Scientist: The target is the Ubiquitin 3 binding protein But2 C-terminal domain-containing protein from Coniochaeta sp. 2T2.1.

Target sequence: MKWQTITLTLFASGALSSPIAALSKNDIYTLRVSSKYAPEIDGKPLTLSPTGQIGVYPQSPAIQFYTVPSASGRTVELHKFPTVSNSDQVLAFVGANDLLDFSVADPDAAPPAGKTCDYKSFSLESRPGVVGRPENVVNYKGAKGGNWVAFKKGDKEGWSINWRGADAVTIARRSYMIVDVVYEPVGAEAGPVVGSS

Starting nanobody, numbered sequentially: QVQLVESGGGLVQAGGSLRLSCAASGFTGDPIATWWYRQAPGKEREWVAAIDLVIGKTWYADSVKGRFTISRDNAKNTVYLQMNSLKPEDTAVYYCNVQELTGVNGLRNYWGQGTQVTVSA

Predicted starting complex, target first:
Amino acid sequence: MKWQTITLTLFASGALSSPIAALSKNDIYTLRVSSKYAPEIDGKPLTLSPTGQIGVYPQSPAIQFYTVPSASGRTVELHKFPTVSNSDQVLAFVGANDLLDFSVADPDAAPPAGKTCDYKSFSLESRPGVVGRPENVVNYKGAKGGNWVAFKKGDKEGWSINWRGADAVTIARRSYMIVDVVYEPVGAEAGPVVGSS
Amino acid sequence: QVQLVESGGGLVQAGGSLRLSCAASGFTGDPIATWWYRQAPGKEREWVAAIDLVIGKTWYADSVKGRFTISRDNAKNTVYLQMNSLKPEDTAVYYCNVQELTGVNGLRNYWGQGTQVTVSA
């Protein structure tokens, strides 16, 4: 009965988690916001707007996805579940500057003119026992540094979720909240319901 | 109106097999996913298997992987859960959930009333 003491010591070092090996299982995940700075959306699920943008939107379905390992084995693609047409869809950062939109995209389509679309540079990380941080976070490795941010769009219009690059200058005068994006396997629903919505 | 009817539950000895069915009717939009969940007495409901009805890809919880198979018959609007090598731990009420596409990106969930599976030692 000593194995849990050793495990806690290893988790405290933070160097031993292997997101690809642990997360290569065929699971379906959801996303939620974690933030000390944005209590209005802390713990709220990420949802999909009618325009394909991912954020915290009223009356919008929670985003669900599964992972596909990248060729490098160090990152993953996040593929939307369920499929909404005859095409596969991915979660992506789309933009032309240091502030990237989090959106659903067609991996086979060309990006919008003048923009890039990166769906191949995500990492699902597990960091047990790290004080002040949520344990299971989504990271983006397609830029040199940066962090997740949230922008309030307006009363009852929800919040967009973006990646702010480390050198971004365009948001110096805009209010944004620093957030983390947490992944969770799809879990139990609240009790059973009769066969209607 | 939408109806989901589960069937195929029953009493079976450990090591046995059952096939559950989820027959769906009355959708006005497109059903795009089906999930099987189960709930044992005193426990939270847990998902067991899922299928993407558009591309046919399937997912399984670790506790059932290799023993259970989800499949579909689009002509009958029915999804099946073949359960082999059943264990007493599989005893639960099994529910199907169907996700219907509404509008551009909306999803609506429908649940059946459940079917009891009991696995005796």

Colleague: Every structure and binding outcome here is a prediction, with no measured affinity behind it.

Scientist: What does V54T do in the nanobody's CDR2?

Colleague: Predicted affinity falls sharply. V54 rests against the target's T83, whereas the mutant cannot be placed reliably on the target. Threonine swaps a methyl group for a hydroxyl, so this spot may need a nonpolar surface.

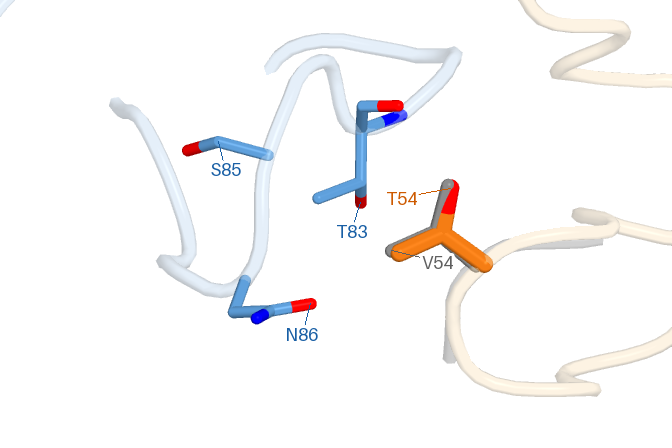
V54T laid onto the parent's pose near target T83, S85 and N86, with the old side chain gray, the new one orange and target residues blue. Each close-up shows one of several predicted models, with close polar atoms joined by dashes; a bond that most other predictions lack is treated as absent in the text.

Scientist: And D30R, in CDR1?

Colleague: The calculation strongly disfavors it. D30 has no lasting contact with the target, and reversing its charge leaves the binding mode uncertain. The contacts don't explain the loss.

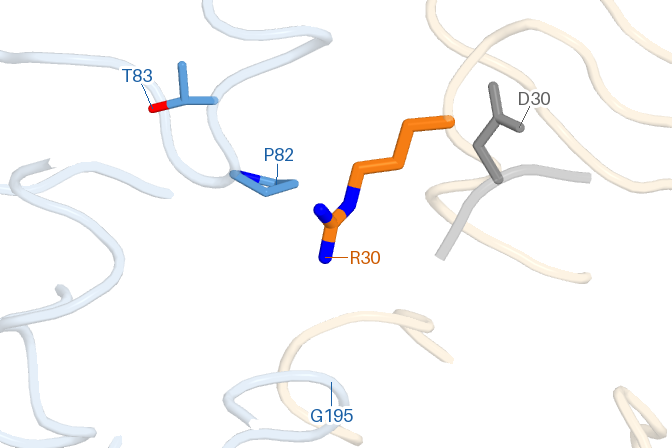
D30R with target P82, T83 and G195.

Scientist: How about N105F, in CDR3?

Colleague: It is predicted to impair binding greatly. N105 lies against target L48 and hydrogen-bonds to the backbone of S49 and P50. Phenylalanine's side chain cannot make such bonds, which may matter, but the mutant gives no dependable complex to inspect.

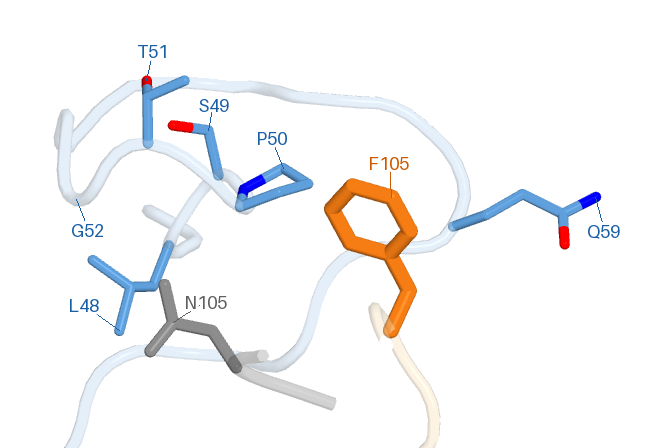
N105F laid onto the parent's pose, with target L48, S49, P50, G52 and their neighbors.

Scientist: What happens with I32V, in CDR1?

Colleague: Predicted affinity rises, and this mutant becomes the parent sequence. Both side chains sit against target P82. Valine is one carbon smaller and may fit the proline ring more comfortably, though the unchanged contact doesn't establish that.

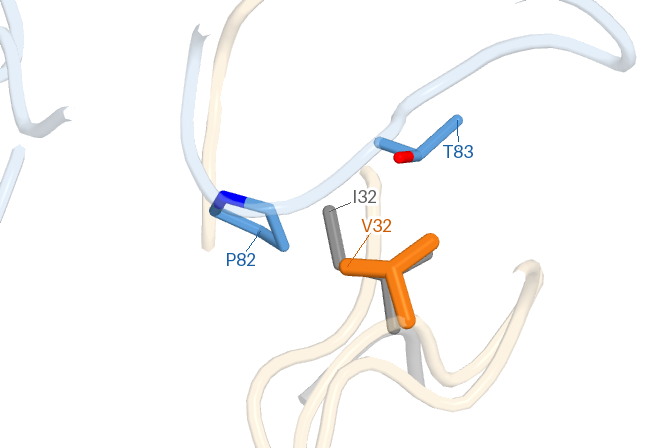
I32V beside target P82 and T83.

Scientist: Next is V104I, in the nanobody's CDR3.

Colleague: Predicted affinity is essentially unchanged, so the parent sequence stays. Valine and isoleucine both just graze target P50 and V84, and the extra carbon finds nothing new to touch.

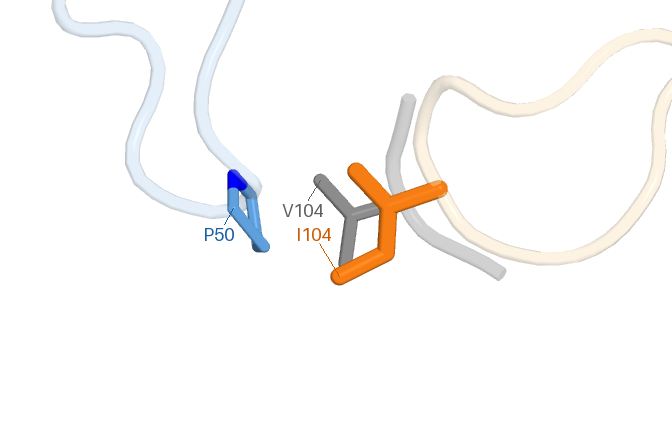
Nanobody V104I near target P50.

Scientist: What about N105Y?

Colleague: The calculation favors it, and it joins I32V in the parent sequence. Asparagine's hydrogen bonds to the target's S49 and P50 backbone go, but tyrosine keeps the L48 contact and spreads over P50, G52, K80 and V84. That broader packing plausibly outweighs the lost bonds. A ring alone can't be the explanation, given how phenylalanine fares. Tyrosine's polar hydroxyl may help, although it shows no hydrogen bond, and I32V is also present now.

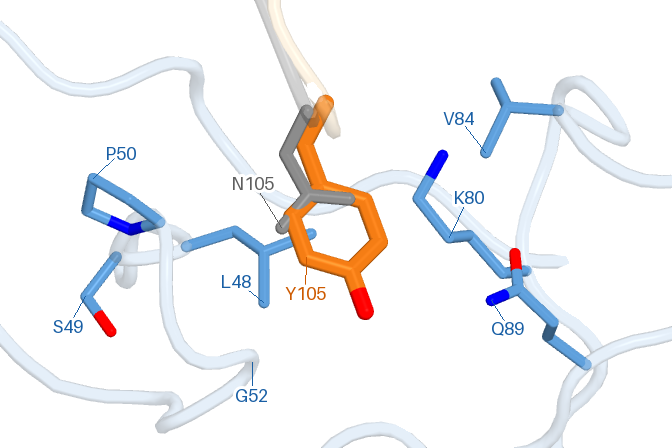
N105Y among target L48, S49, P50, G52, K80, V84 and Q89.

Scientist: And V54T on this parent sequence?

Colleague: Predicted affinity drops steeply. The nanobody shifts on the target, and threonine only brushes T83, where valine sits snugly. The same result in both backgrounds supports a preference for a nonpolar side chain here.

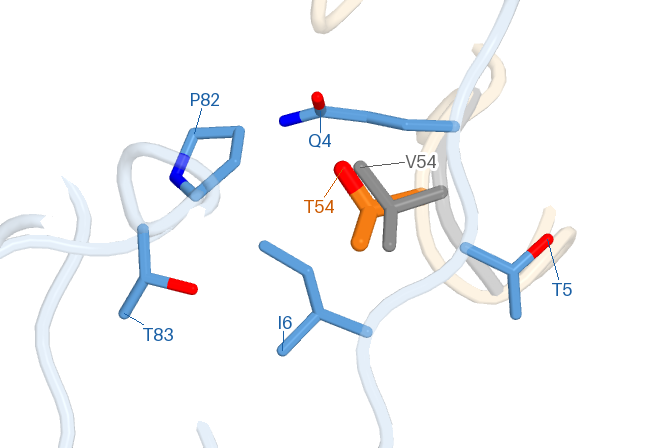
V54T with the old binder laid onto the new pose, showing target Q4, T5, I6, P82 and T83.

Scientist: What does the nanobody's V104E do?

Colleague: It is predicted to impair binding. Like valine, glutamate makes only glancing contact with target P50 and V84. Both are nonpolar, so the likely cost is a charge with no partner at the edge of the interface.

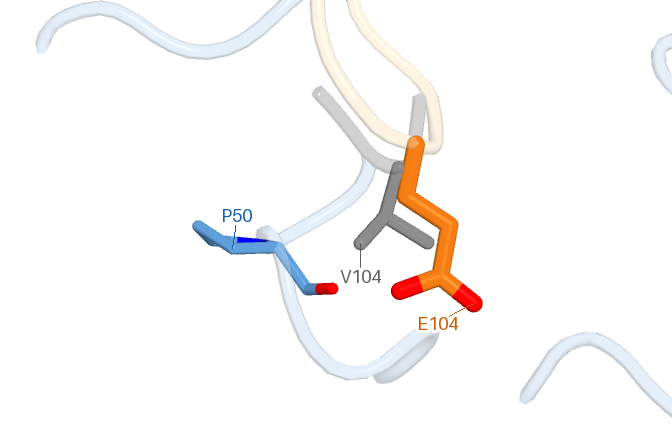
Nanobody V104E near target P50.

Scientist: How does D52H+W59L+L107M+N109F fare?

Colleague: It is heavily disfavored by the calculation. In the parent sequence, D52 touches target F81 and T83 and hydrogen-bonds to T83's side chain and backbone. W59 hydrogen-bonds to target N26 and covers it along with D27, I28, Y66 and F81. L107 meets target P82, while N109 skims P192 and V193. The mutant has no trustworthy placement. Disturbing the bonds to T83 is a plausible cause, but no single change can be blamed.

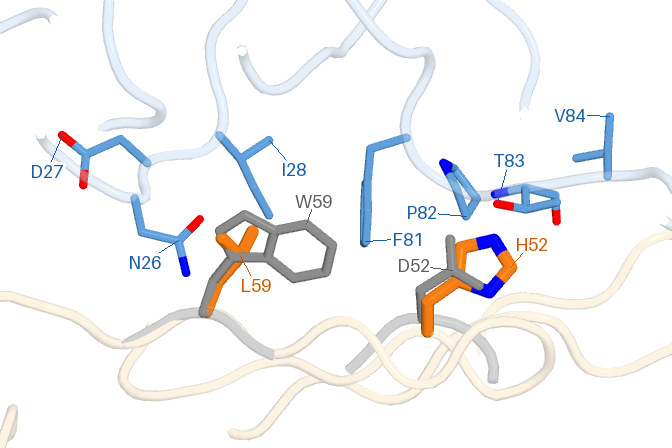
W59L and D52H laid onto the parent's pose, with target N26, D27, I28 and F81 through V84.

Scientist: And W35E+I51T+D52L+I55K?

Colleague: Predicted affinity falls a long way. W35 normally nestles against target I28, F81, V186 and P192, I51 lightly touches F81, and I55 leans on T83. The mutant puts charges at two nonpolar contacts, and leucine cannot reproduce D52's side-chain hydrogen bonding. Any of these could contribute, and the new complex is too uncertain to separate them.

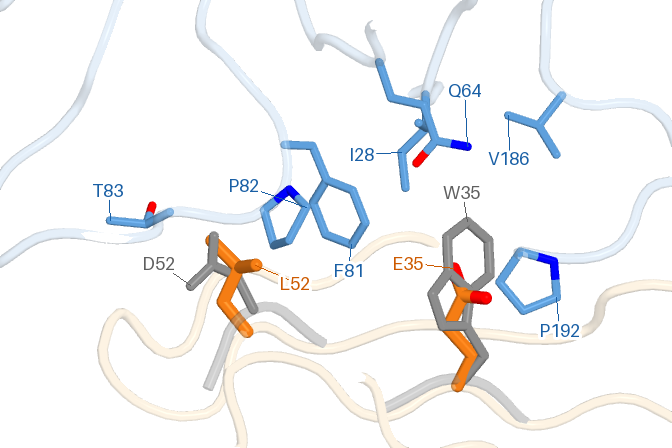
W35E and D52L laid onto the parent's pose, with target residues including I28, F81, T83 and V186.

Scientist: What about N109F alone, in CDR3?

Colleague: The calculation strongly disfavors it. N109 has only faint contact with target P192 and V193, yet with phenylalanine no clear binding mode emerges. The contacts don't explain this, though the ring might disturb the loop. This change could also have been enough to sink the earlier combination containing it.

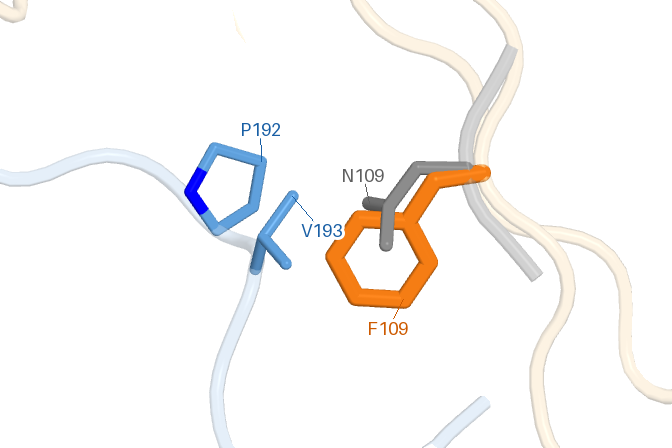
N109F laid onto the parent's pose near target P192 and V193.

Scientist: Then A33W+I55N+W59Y+V104Y?

Colleague: That mutant is predicted to impair binding severely. The nanobody's small A33 fits against target F81 and P82, where tryptophan may be too bulky. The other changes alter I55's contact with T83, W59's broad contact around I28 and Y66, and position 104's light touch on P50 and V84. Without a reliable structure, crowding remains a guess.

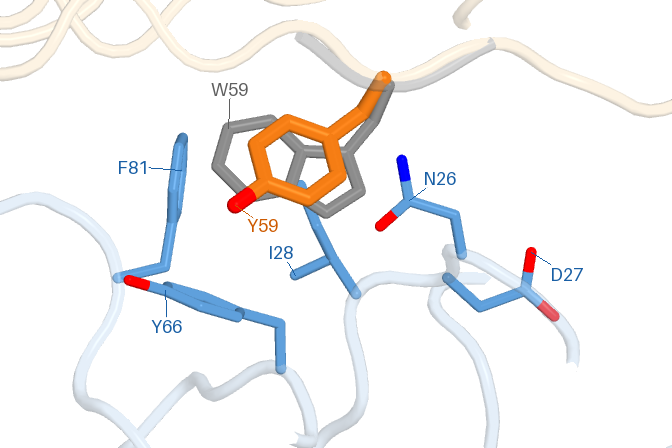
W59Y laid onto the parent's pose, with target N26, D27, I28, Y66 and F81.

Scientist: How about V32Y+W35Q+D52T+V54L?

Colleague: Predicted affinity plunges. All four nanobody positions normally touch the target's F81 to T83 stretch: V32 at P82, W35 at F81, D52 at F81 and T83, and V54 at T83. The mutant enlarges both valines and removes the aromatic ring and the carboxylate. That probably spoils the fit, but its placement is unresolved and the individual costs are unknown.

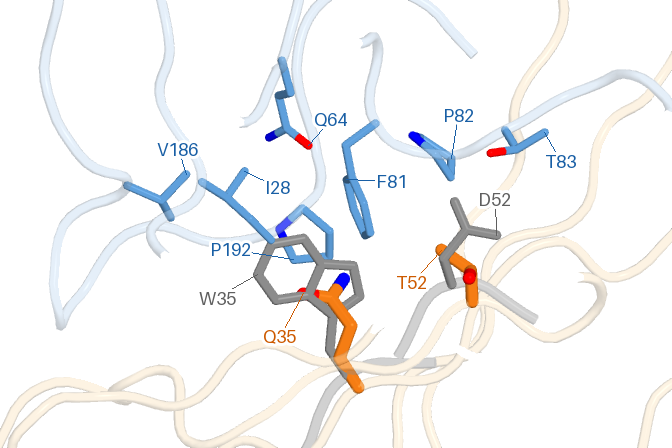
W35Q and D52T laid onto the parent's pose, with target residues including I28, F81, T83 and V186.

Scientist: What does D30R+W59L+L101A+Y105W give?

Colleague: It is predicted to improve binding and becomes the parent sequence. Where D30 has no steady partner, R30 hydrogen-bonds to target N86 and the backbone of S85. W105 keeps tyrosine's contacts, adds the target's V104, and regains hydrogen bonds to the S49 and P50 backbone. Tryptophan offers both a broad ring and an NH donor, which may suit this site.

L59 keeps target I28, Y66 and F81 but gives up N26 and D27, and A101 loses leucine's contact with V84. Elsewhere, nanobody W35, W47 and A50 gain contacts with target Q64, I28 and F81, respectively. Nanobody I55 leaves T83, W47 loses its hydrogen bond to the V186 backbone, and T58's backbone loses one to N26.

No change can take the credit alone. D30R is strongly disfavored by itself in the starting nanobody, so its effect seems to depend on the surrounding sequence.

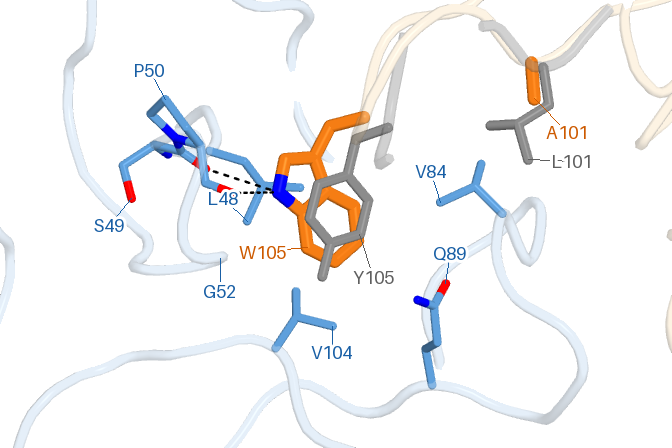
Y105W and L101A with target L48, S49, P50, G52, V84, Q89 and V104.

Scientist: And R30N+V32A+D52R+L59W?

Colleague: Predicted affinity falls sharply, so the parent sequence stays. The mutant shortens the side chain that reaches target S85 and N86 and trims V32, which touches P82 and V84. It also reverses D52's charge beside T83 and restores tryptophan by I28, Y66 and F81. No convincing complex results. Every mutant that replaces D52 fares badly, though each carries other changes too.

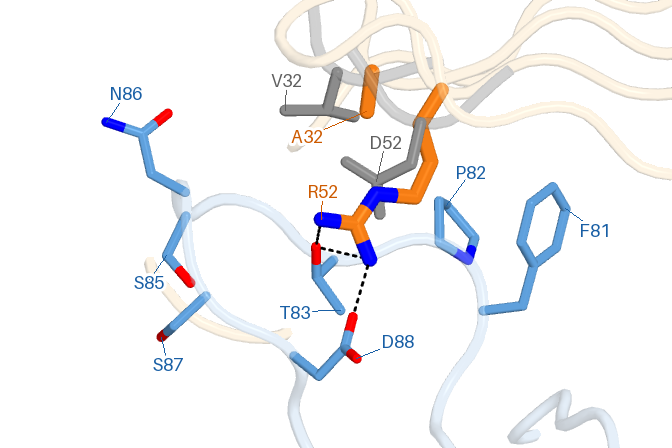
D52R and V32A with target F81, P82, T83 and S85 through D88.

Scientist: Which design is best overall?

Colleague: The current parent sequence, carrying D30R+I32V+W59L+L101A+N105W relative to the start. Its predicted binding is far better, and its interface is modelled with confidence.

Final nanobody: QVQLVESGGGLVQAGGSLRLSCAASGFTGRPVATWWYRQAPGKEREWVAAIDLVIGKTLYADSVKGRFTISRDNAKNTVYLQMNSLKPEDTAVYYCNVQEATGVWGLRNYWGQGTQVTVSA

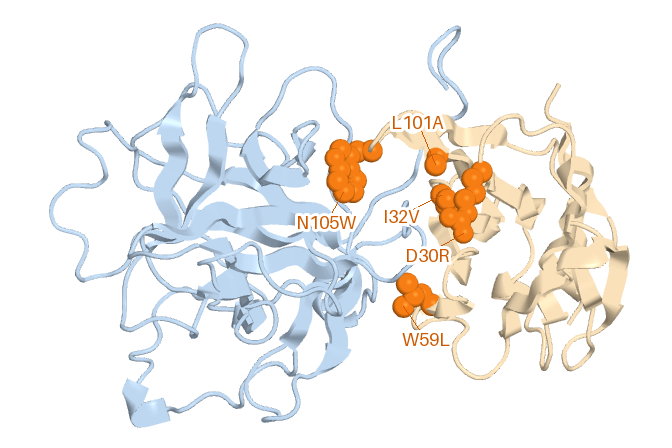
The final complex, with the target pale blue, the nanobody pale orange and side chains that differ from the start as orange spheres.

Scientist: So what does this target want from a binder?

Colleague: The predictions favor a close fit around the target's F81 to T83 loop. On the nanobody, that means small nonpolar residues at 32 and 33, valine at 54, and aspartate at 52 to hydrogen-bond with T83. Nanobody W35, W47 and L59 cover the hydrophobic surface formed by target I28, Y66, F81 and V186. The case for A33, W35 and D52 rests on contacts and combined changes, and W47 is never varied.

At nanobody position 105, the predictions favor an aromatic side chain with a polar group, tyrosine or tryptophan, across target L48, P50, G52, K80 and V84. At the rim, nanobody R30 reaches target S85 and N86, though only in the final combination, and framework K65 forms a salt bridge with target D27.

The calculation argues against threonine at nanobody position 54, glutamate at 104, and phenylalanine at 105 or 109 in the backgrounds tried. It also disfavors reworking several contacts with the F81 to T83 loop at once.